The starting design is an 87-residue helical minibinder that rests its second and fourth helices against the target, a nuclear transport factor 2 family protein from Actinomycetes.

Target sequence: MLTDPAVRALVAAVNAGDREAFHGVLTPDATMSDDGSDRDLQQWTDREIFGAGGHMDIESESEDGRSLIVRFRNDTWGEMRTAWRFEVAENGRISRFETGQT

Starting binder: GRFTLEEAIELVALAEERDPAFVERLARSLGLEPGDSEDAAEALQARFREMGPEERDMYARKMYRYMRRVYGERFRAPESIARAAAR

This is the structural model for those sequences.
């Protein structure tokens, strides 16, 4: 379904609640932003994903599979339509992701 | 155009009145561990006083958008708050 294997693995890890798998697809120094503001990646994902039952339903992906439109939901905010953009390093791991409401 | 501290504080109170469970969930997501929804509103307001204006604005906008999405016309905020959200 998802074209990029790292993005596919990241989405699977989120939906499984699997922290270890999630961090395994990232570079060690990966960064992120939420609604245009950089956040501490581990703190944000613990709060918004793994600590709050985060879930991704993919509406669409770009041709290269590195931009998605996602119906993201968690226990805090409910469901939000969000855009996700991924930067993938040469080794195939994700070095940055940007998410925000559309 | 950002939510002022006063507008963010008022938004918490308006959200608590309409959806106290949401205010409690948001407070817990911030690690505040309130005993009930009134404690959650107070804790969230206290946290908003400590936040920098950019982070406070982001949370206030998310709260406003949540309340509008879930309640629509049933959630009516004062004009100042509606304008802050639109800025």
């Amino acid at each position: 379904m998802l074209t990029d294997p790292a993005v596919r693995a990241l989405v699977a890890a989120v939906n499984a609640g699997d922290r270890e798998a999630f961090h395994g697809v990232l570079t060690p120094d990966a960064t992120m932003s939420d609604d245009g503001s950089d956040r501490d990646l581990q703190q944000w994902t613990d709060r918004e994903i793994f600590g709050a039952g985060g879930h991704m339903d993919i509406e669409s992906e770009s041709e290269d599979g590195r931009s998605l439109i996602v119906r993201f939901r968690n226990d805090t905010w409910g469901e939000m339509r969000t855009a996700w953009r991924f930067e993938v390093a040469e080794n195939g791991r994700i070095s940055r992701f940007e998410t925000g409401q559309t | 155009g950002r939510f002022t501290l006063e507008e963010a504080i008022e938004l918490v109170a308006l959200a608590e009145e309409r959806d106290p469970a949401f205010v409690e969930r948001l407070a817990r997501s911030l690690g505040l561990e309130p005993g009930d929804s009134e404690d959650a509103a107070e804790a969230l307001q206290a946290r908003f006083r400590e936040m920098g204006p950019e982070e406070r604005d982001m949370y206030a906008r998310k709260m406003y958008r949540y309340m509008r999405r879930v309640y629509g016309e049933r959630f009516r905020a004062p004009e100042s708050i509606a304008r802050a959200a639109a800025r």

All structures and binding effects here are computed, not measured, and may be mistaken.

The binder's Phe22, Leu26, Tyr59, Lys62, Met63 and Tyr66 gather around Trp77, on a strand of the target. Binder Lys62 also forms a salt bridge with target Asp34, and binder Glu54 a hydrogen bond with target Ser37. The binder's Arg25 and Arg69 hydrogen-bond to the target's backbone. Each mutant is made from, and compared with, the best design so far, called the template.

Binder Arg65, on helix 4, only grazes target Gln101. Would R65N be a gain or a loss for binding?

Result: A predicted loss. The mutant cannot be placed reliably on the target, so its contacts are unknown. Asparagine may be too short to reach across the interface here.

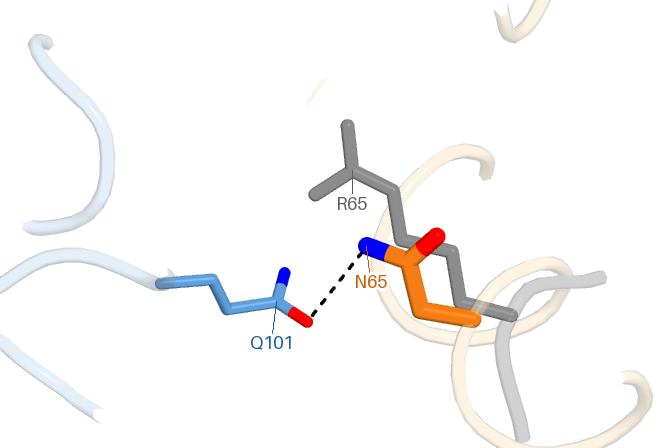
R65N beside target Gln101, with the old side chain in gray, the new one in orange and the target in blue. These views use one predicted model apiece and draw its polar contacts as dashes; the text goes by what most predictions agree on, which may be fewer bonds.

On binder helix 2, Ala21 makes no lasting contact, while Ser29 lightly brushes target Arg47 and Thr76. Relative to the template, would A21E/S29A be expected to raise or lower binding?

Result: Lower it, most likely. No dependable bound arrangement emerges to explain why, and the effects of the two replacements cannot be separated.

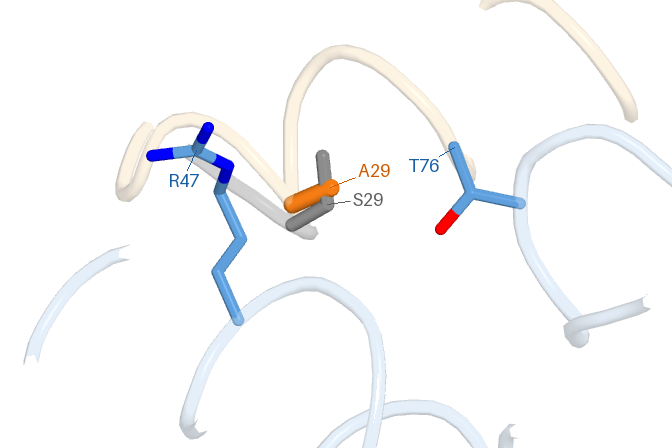
S29A with target Arg47 and Thr76.

Binder Lys62, on helix 4, pairs with target Asp34 and lies against target Trp77. How does K62W change affinity?

Result: It is predicted to lower it sharply, and the binder's placement becomes uncertain. Lysine offers a slim hydrocarbon stem to the ring and a positive tip to the acid. Tryptophan gives up that charge and is probably too bulky as well.

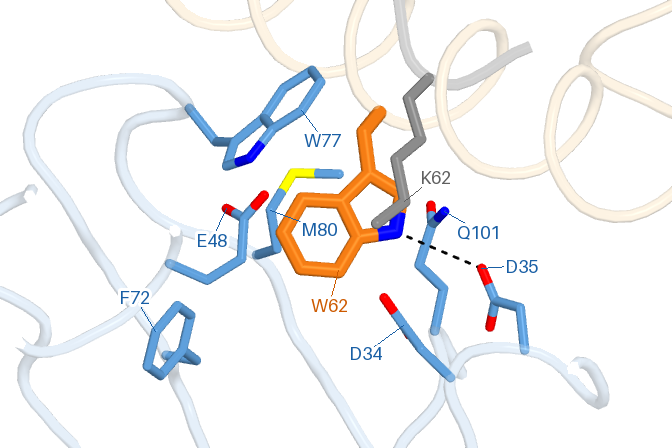
K62W among target Asp34, Asp35, Glu48, Phe72, Trp77, Met80 and Gln101.

Binder Leu26, on helix 2, leans on target Thr76 and Trp77, and binder Lys62 spans target Asp34 and Trp77. Would L26I/K62Y be a gain or a loss?

Result: A large predicted loss, with no trustworthy model of the complex. Isoleucine branches closer to the backbone than leucine and may contribute. Still, both mutants with an aromatic ring at position 62 fare badly, which suggests that the site needs lysine's charge or flexibility.

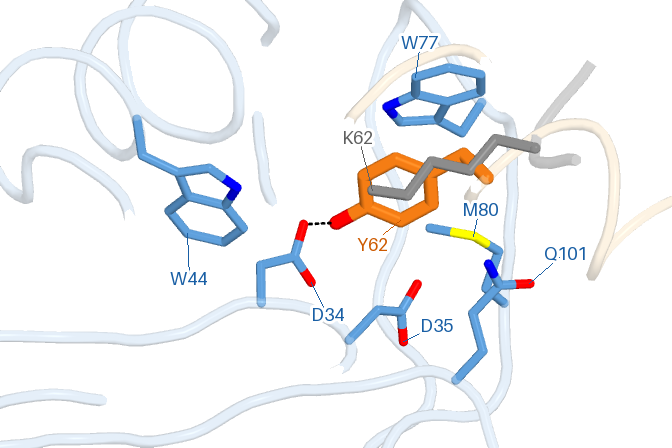
K62Y among target Asp34, Asp35, Trp44, Trp77, Met80 and Gln101.

Binder Tyr59, on helix 4, sits against target Trp77. Would Y59W be expected to raise or lower binding?

Result: Raise it, most likely, and by a wide margin. Trp59 keeps the contact with target Trp77 and also reaches Arg47, on a target helix. Its larger ring plausibly fills the space between them better, and aromatic faces are good partners for arginine.

Elsewhere, binder Lys62 and Arg65 gain salt bridges to target Asp35, and binder Arg25 gains a hydrogen bond to the backbone of target Thr76. Binder Met63 loses touch with target Trp77. The Y59W mutant becomes the template.

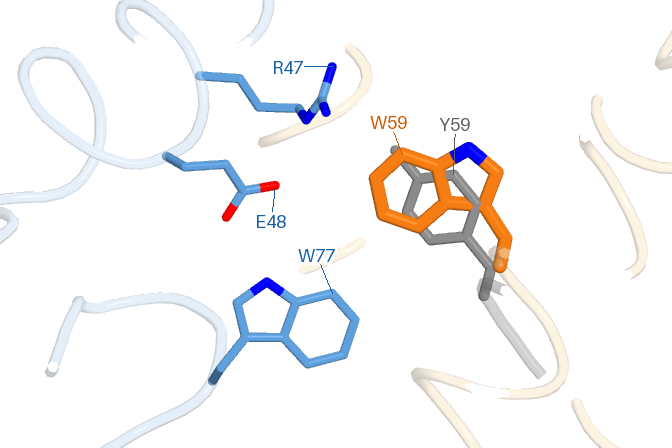
Y59W with target Arg47, Glu48 and Trp77.

On helix 4 of this template, Met58 rests on target Arg39, while Arg65 pairs with target Asp35 and touches target Gln101. How does M58Y/R65Q change affinity?

Result: It probably raises it, by the prediction. Binder Tyr58 lies against target Asp34, Ser37 and Arg39 and hydrogen-bonds to target Asp34 and Trp44. A ring tipped with a hydroxyl seems well suited to this polar patch. Binder Gln65 gives up the salt bridge but stays against target Gln101 and hydrogen-bonds to it.

Binder Glu55 also gains a salt bridge to target Arg39, and binder Arg69 a hydrogen bond to target Gln101. Neither replacement can be credited alone, and both join Y59W in the template.

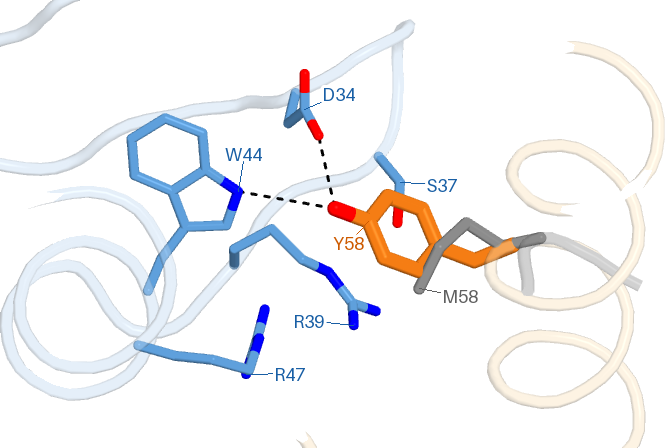
M58Y with target Asp34, Ser37, Arg39, Trp44 and Arg47.

Binder Glu55, on helix 4, now pairs with Arg39 in a target loop. Would E55D be a gain or a loss?

Result: Neither one is predicted. The shorter aspartate keeps the salt bridge, perhaps because the long arginine side chain can adjust to meet it. The template retains Glu55.

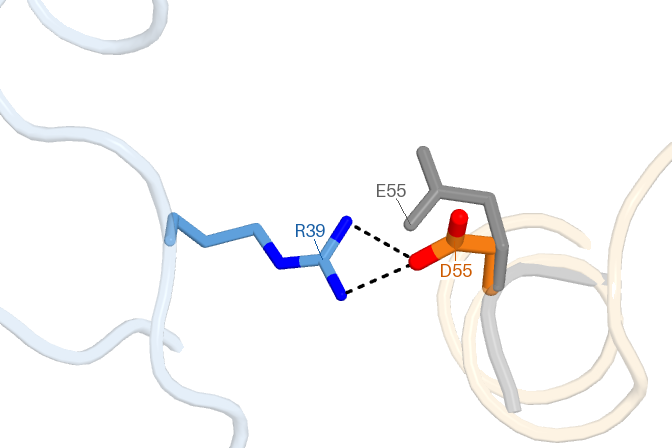
E55D with target Arg39.

Binder Ala82, on helix 5, has no regular partner on the target. Would A82R be expected to raise or lower binding?

Result: Neither; binding would likely stay the same. Arginine finds no partner either, so its added length and charge appear to go unused. The replacement is not kept.

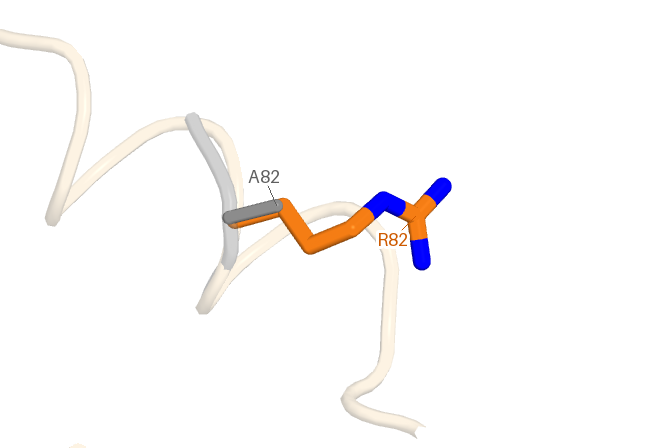
A82R, with no target residue near enough to draw.

Binder Tyr58 hydrogen-bonds to target Asp34 and Trp44 and lies along the loop holding target Ser37 and Arg39. Binder Gln65 hydrogen-bonds to target Gln101. How does Y58R/Q65K change affinity?

Result: Predicted affinity falls steeply. Binder Arg58 loses the tyrosine's contacts and brings a positive charge close to target Arg39, whose salt bridge with binder Glu55 disappears. Binder Lys65 merely skims target Asp35 and Gln101. Charge repulsion and lost hydrogen bonds are both plausible causes, though each replacement's share is unknown.

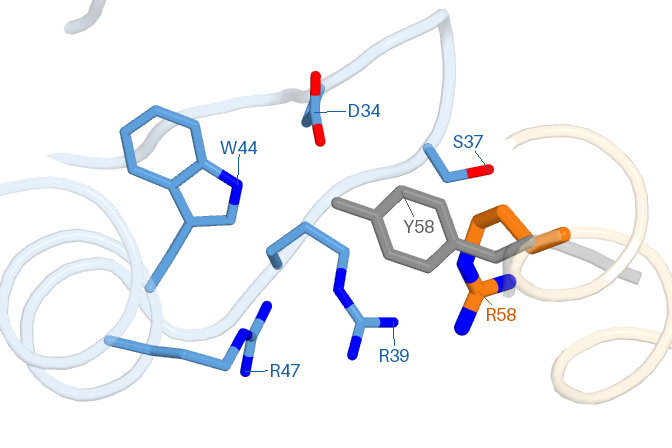
Y58R with target Asp34, Ser37, Arg39, Trp44 and Arg47.

Binder Glu42, on helix 3, makes no sustained contact with the target. Would E42R be a gain or a loss?

Result: Neither, according to the prediction. Arg42 also stays clear of the target, which probably explains why reversing the charge matters so little. The template is unchanged.

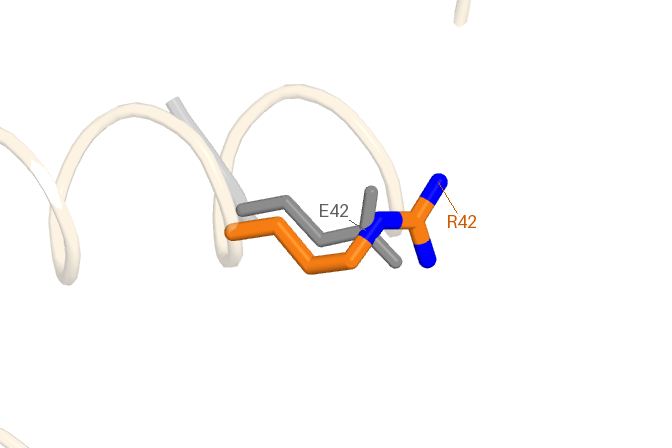
E42R, with no target residue close enough to show.

In the template, Ser29 of helix 2 is tucked against target Arg47. Would S29Y be expected to raise or lower binding?

Result: Lower it, most likely, and severely. Binder Tyr29 touches target Arg47 and Thr76 and hydrogen-bonds to target Glu48, so the contacts alone do not explain the drop. One possibility is that fitting a large ring here strains the rest of the interface. Ser29 stays.

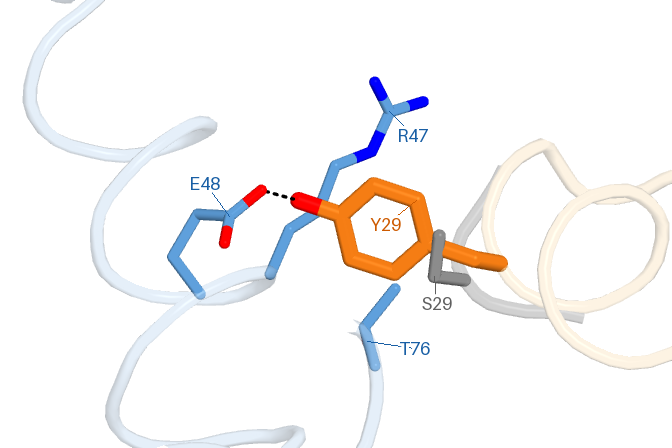
S29Y with target Arg47, Glu48 and Thr76.

Neither Glu16, on binder helix 1, nor Glu42, on binder helix 3, holds on to the target. How does E16V/E42R change affinity?

Result: It is expected to leave it about the same. Val16 and Arg42 form no lasting contacts, and making the binder more positive at these sites seems to count for little. Neither replacement is carried forward.

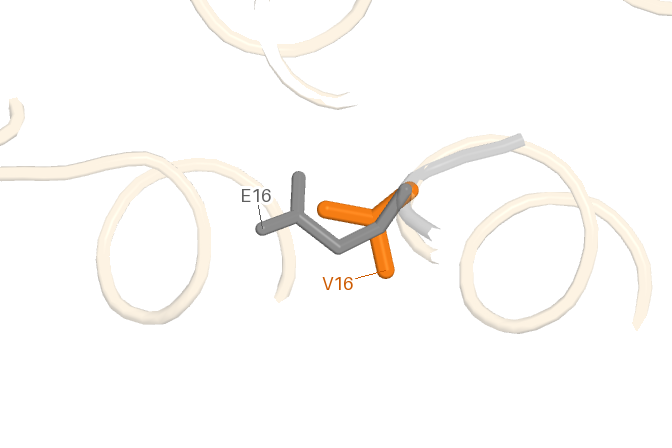
E16V, with no target residue within drawing range.

Binder Asp57 lies on helix 4, next to Tyr58, but has no consistent target contact of its own. Would D57N be a gain or a loss?

Result: Neither one, as modelled. Asn57 does not engage the target either. Binder Arg61 picks up a hydrogen bond to the backbone of target Asp35, but with no evident benefit, and the template keeps Asp57.

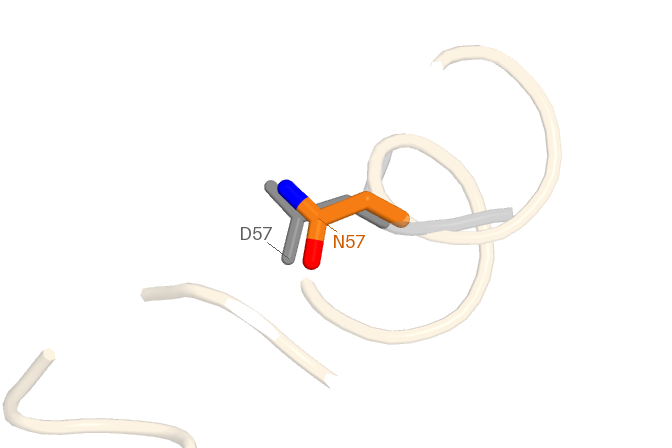
D57N, with no target residue near enough to appear.

Binder Phe22, on helix 2, and Tyr66, on helix 4, both press against target Trp77. Would F22Y/Y66R be expected to raise or lower binding?

Result: Lower it greatly, in all likelihood. Binder Tyr22 hardly reaches target Trp77, and binder Arg66 trades that ring for a backbone hydrogen bond with target Gln101. The whole binder shifts: its Ser29 meets target Thr76, its Tyr58 settles against target Trp44, and its Asp57 pairs with target Arg39 in place of its Glu55. Binder Arg25 loses its hydrogen bonds to the backbone of target Asp75 and Thr76.

The likely cause is a loosened aromatic enclosure around target Trp77, though it cannot be pinned on either replacement alone.

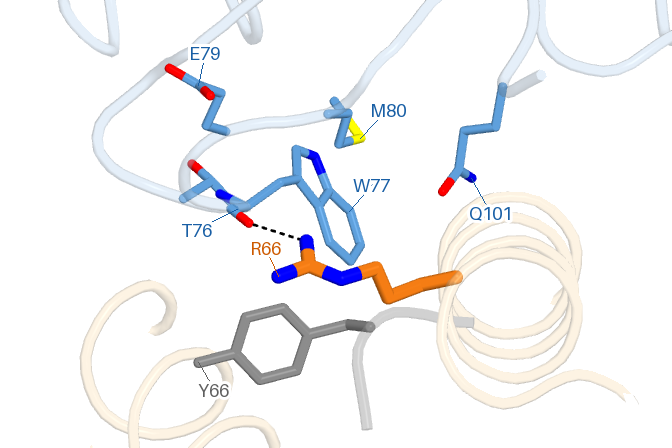
Y66R with target Thr76, Trp77, Glu79, Met80 and Gln101.

Binder Leu44, on helix 3, has no stable contact with the target, while binder Glu55 pairs with target Arg39. How does L44I/E55D change affinity?

Result: Predicted affinity is essentially unchanged. Ile44 remains out of contact, and Asp55 again preserves the salt bridge, suggesting that charge matters more than length at position 55. The template stands.

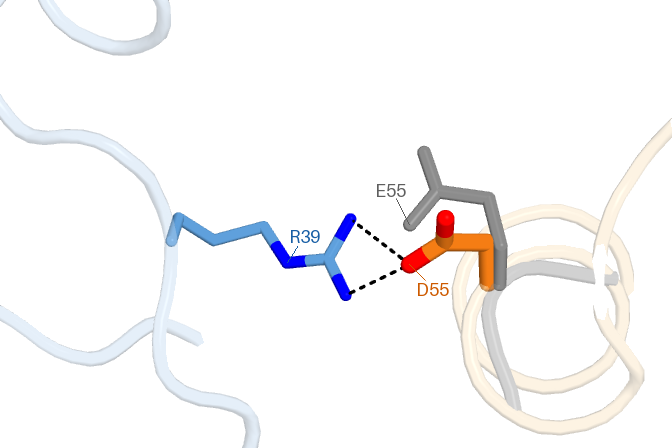
E55D alongside target Arg39.

Binder Ile9, on helix 1, makes no persistent contact with the target. Would I9V be a gain or a loss?

Result: Neither is expected. Valine is one carbon smaller and likewise stays off the target, so the trim apparently leaves the interface undisturbed. Ile9 is retained.

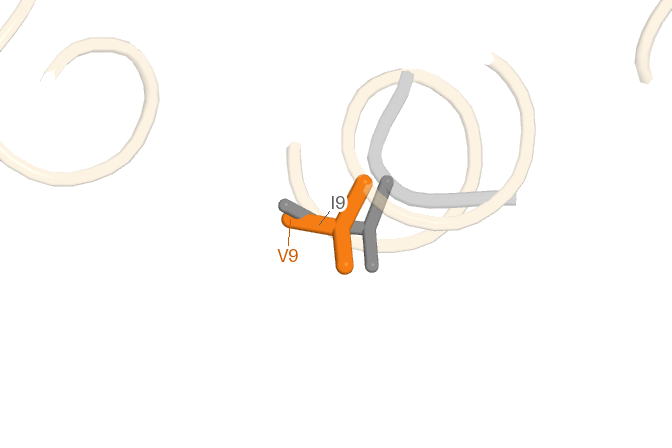
I9V, with no target residue close enough to draw.

The best design overall carries M58Y/Y59W/R65Q. It is predicted to bind far better than the starting design, and its interface is modelled with confidence.

Final binder: GRFTLEEAIELVALAEERDPAFVERLARSLGLEPGDSEDAAEALQARFREMGPEERDYWARKMYQYMRRVYGERFRAPESIARAAAR

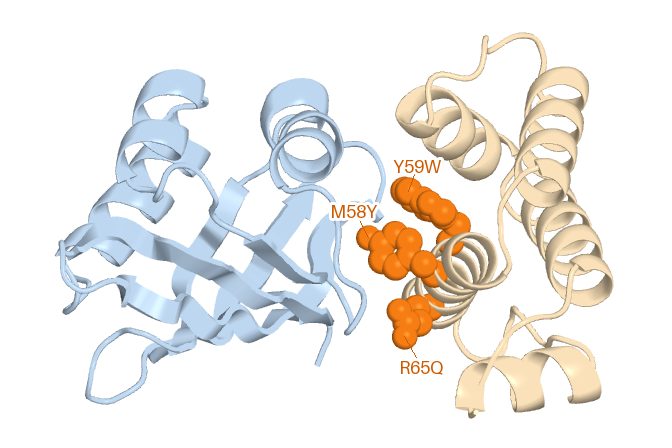
The final complex, with the target in pale blue, the binder in pale orange and the M58Y/Y59W/R65Q side chains as orange spheres.

The predictions favor a binder that surrounds target Trp77 with aromatic and nonpolar side chains: Phe22 and Leu26 from helix 2, and Trp59 and Tyr66 from helix 4. Tryptophan at binder position 59, which also reaches target Arg47, is the only replacement that gives a predicted gain on its own. Binder position 62 favors lysine, which can lie along target Trp77 while pairing with target Asp34 and Asp35.

Around this center, the predictions favor matched polar groups. The binder's Tyr58 and Gln65 are supported as a pair, the first hydrogen-bonding to target Asp34 and Trp44 and the second to target Gln101. Either acidic residue at binder position 55 suits target Arg39, and a small serine at binder position 29 fits beside target Arg47. The binder's Arg25 and Arg69 hold the target backbone around Trp77, although no mutant tests them directly.

The changes to avoid, on these predictions, are bulky rings at binder positions 29 and 62 and asparagine at 65. Paired replacements also warn against placing a positive charge beside target Arg39 or disturbing the rings around target Trp77. Replacements away from the interface generally make little difference, and an extra contact does not by itself mean stronger predicted binding.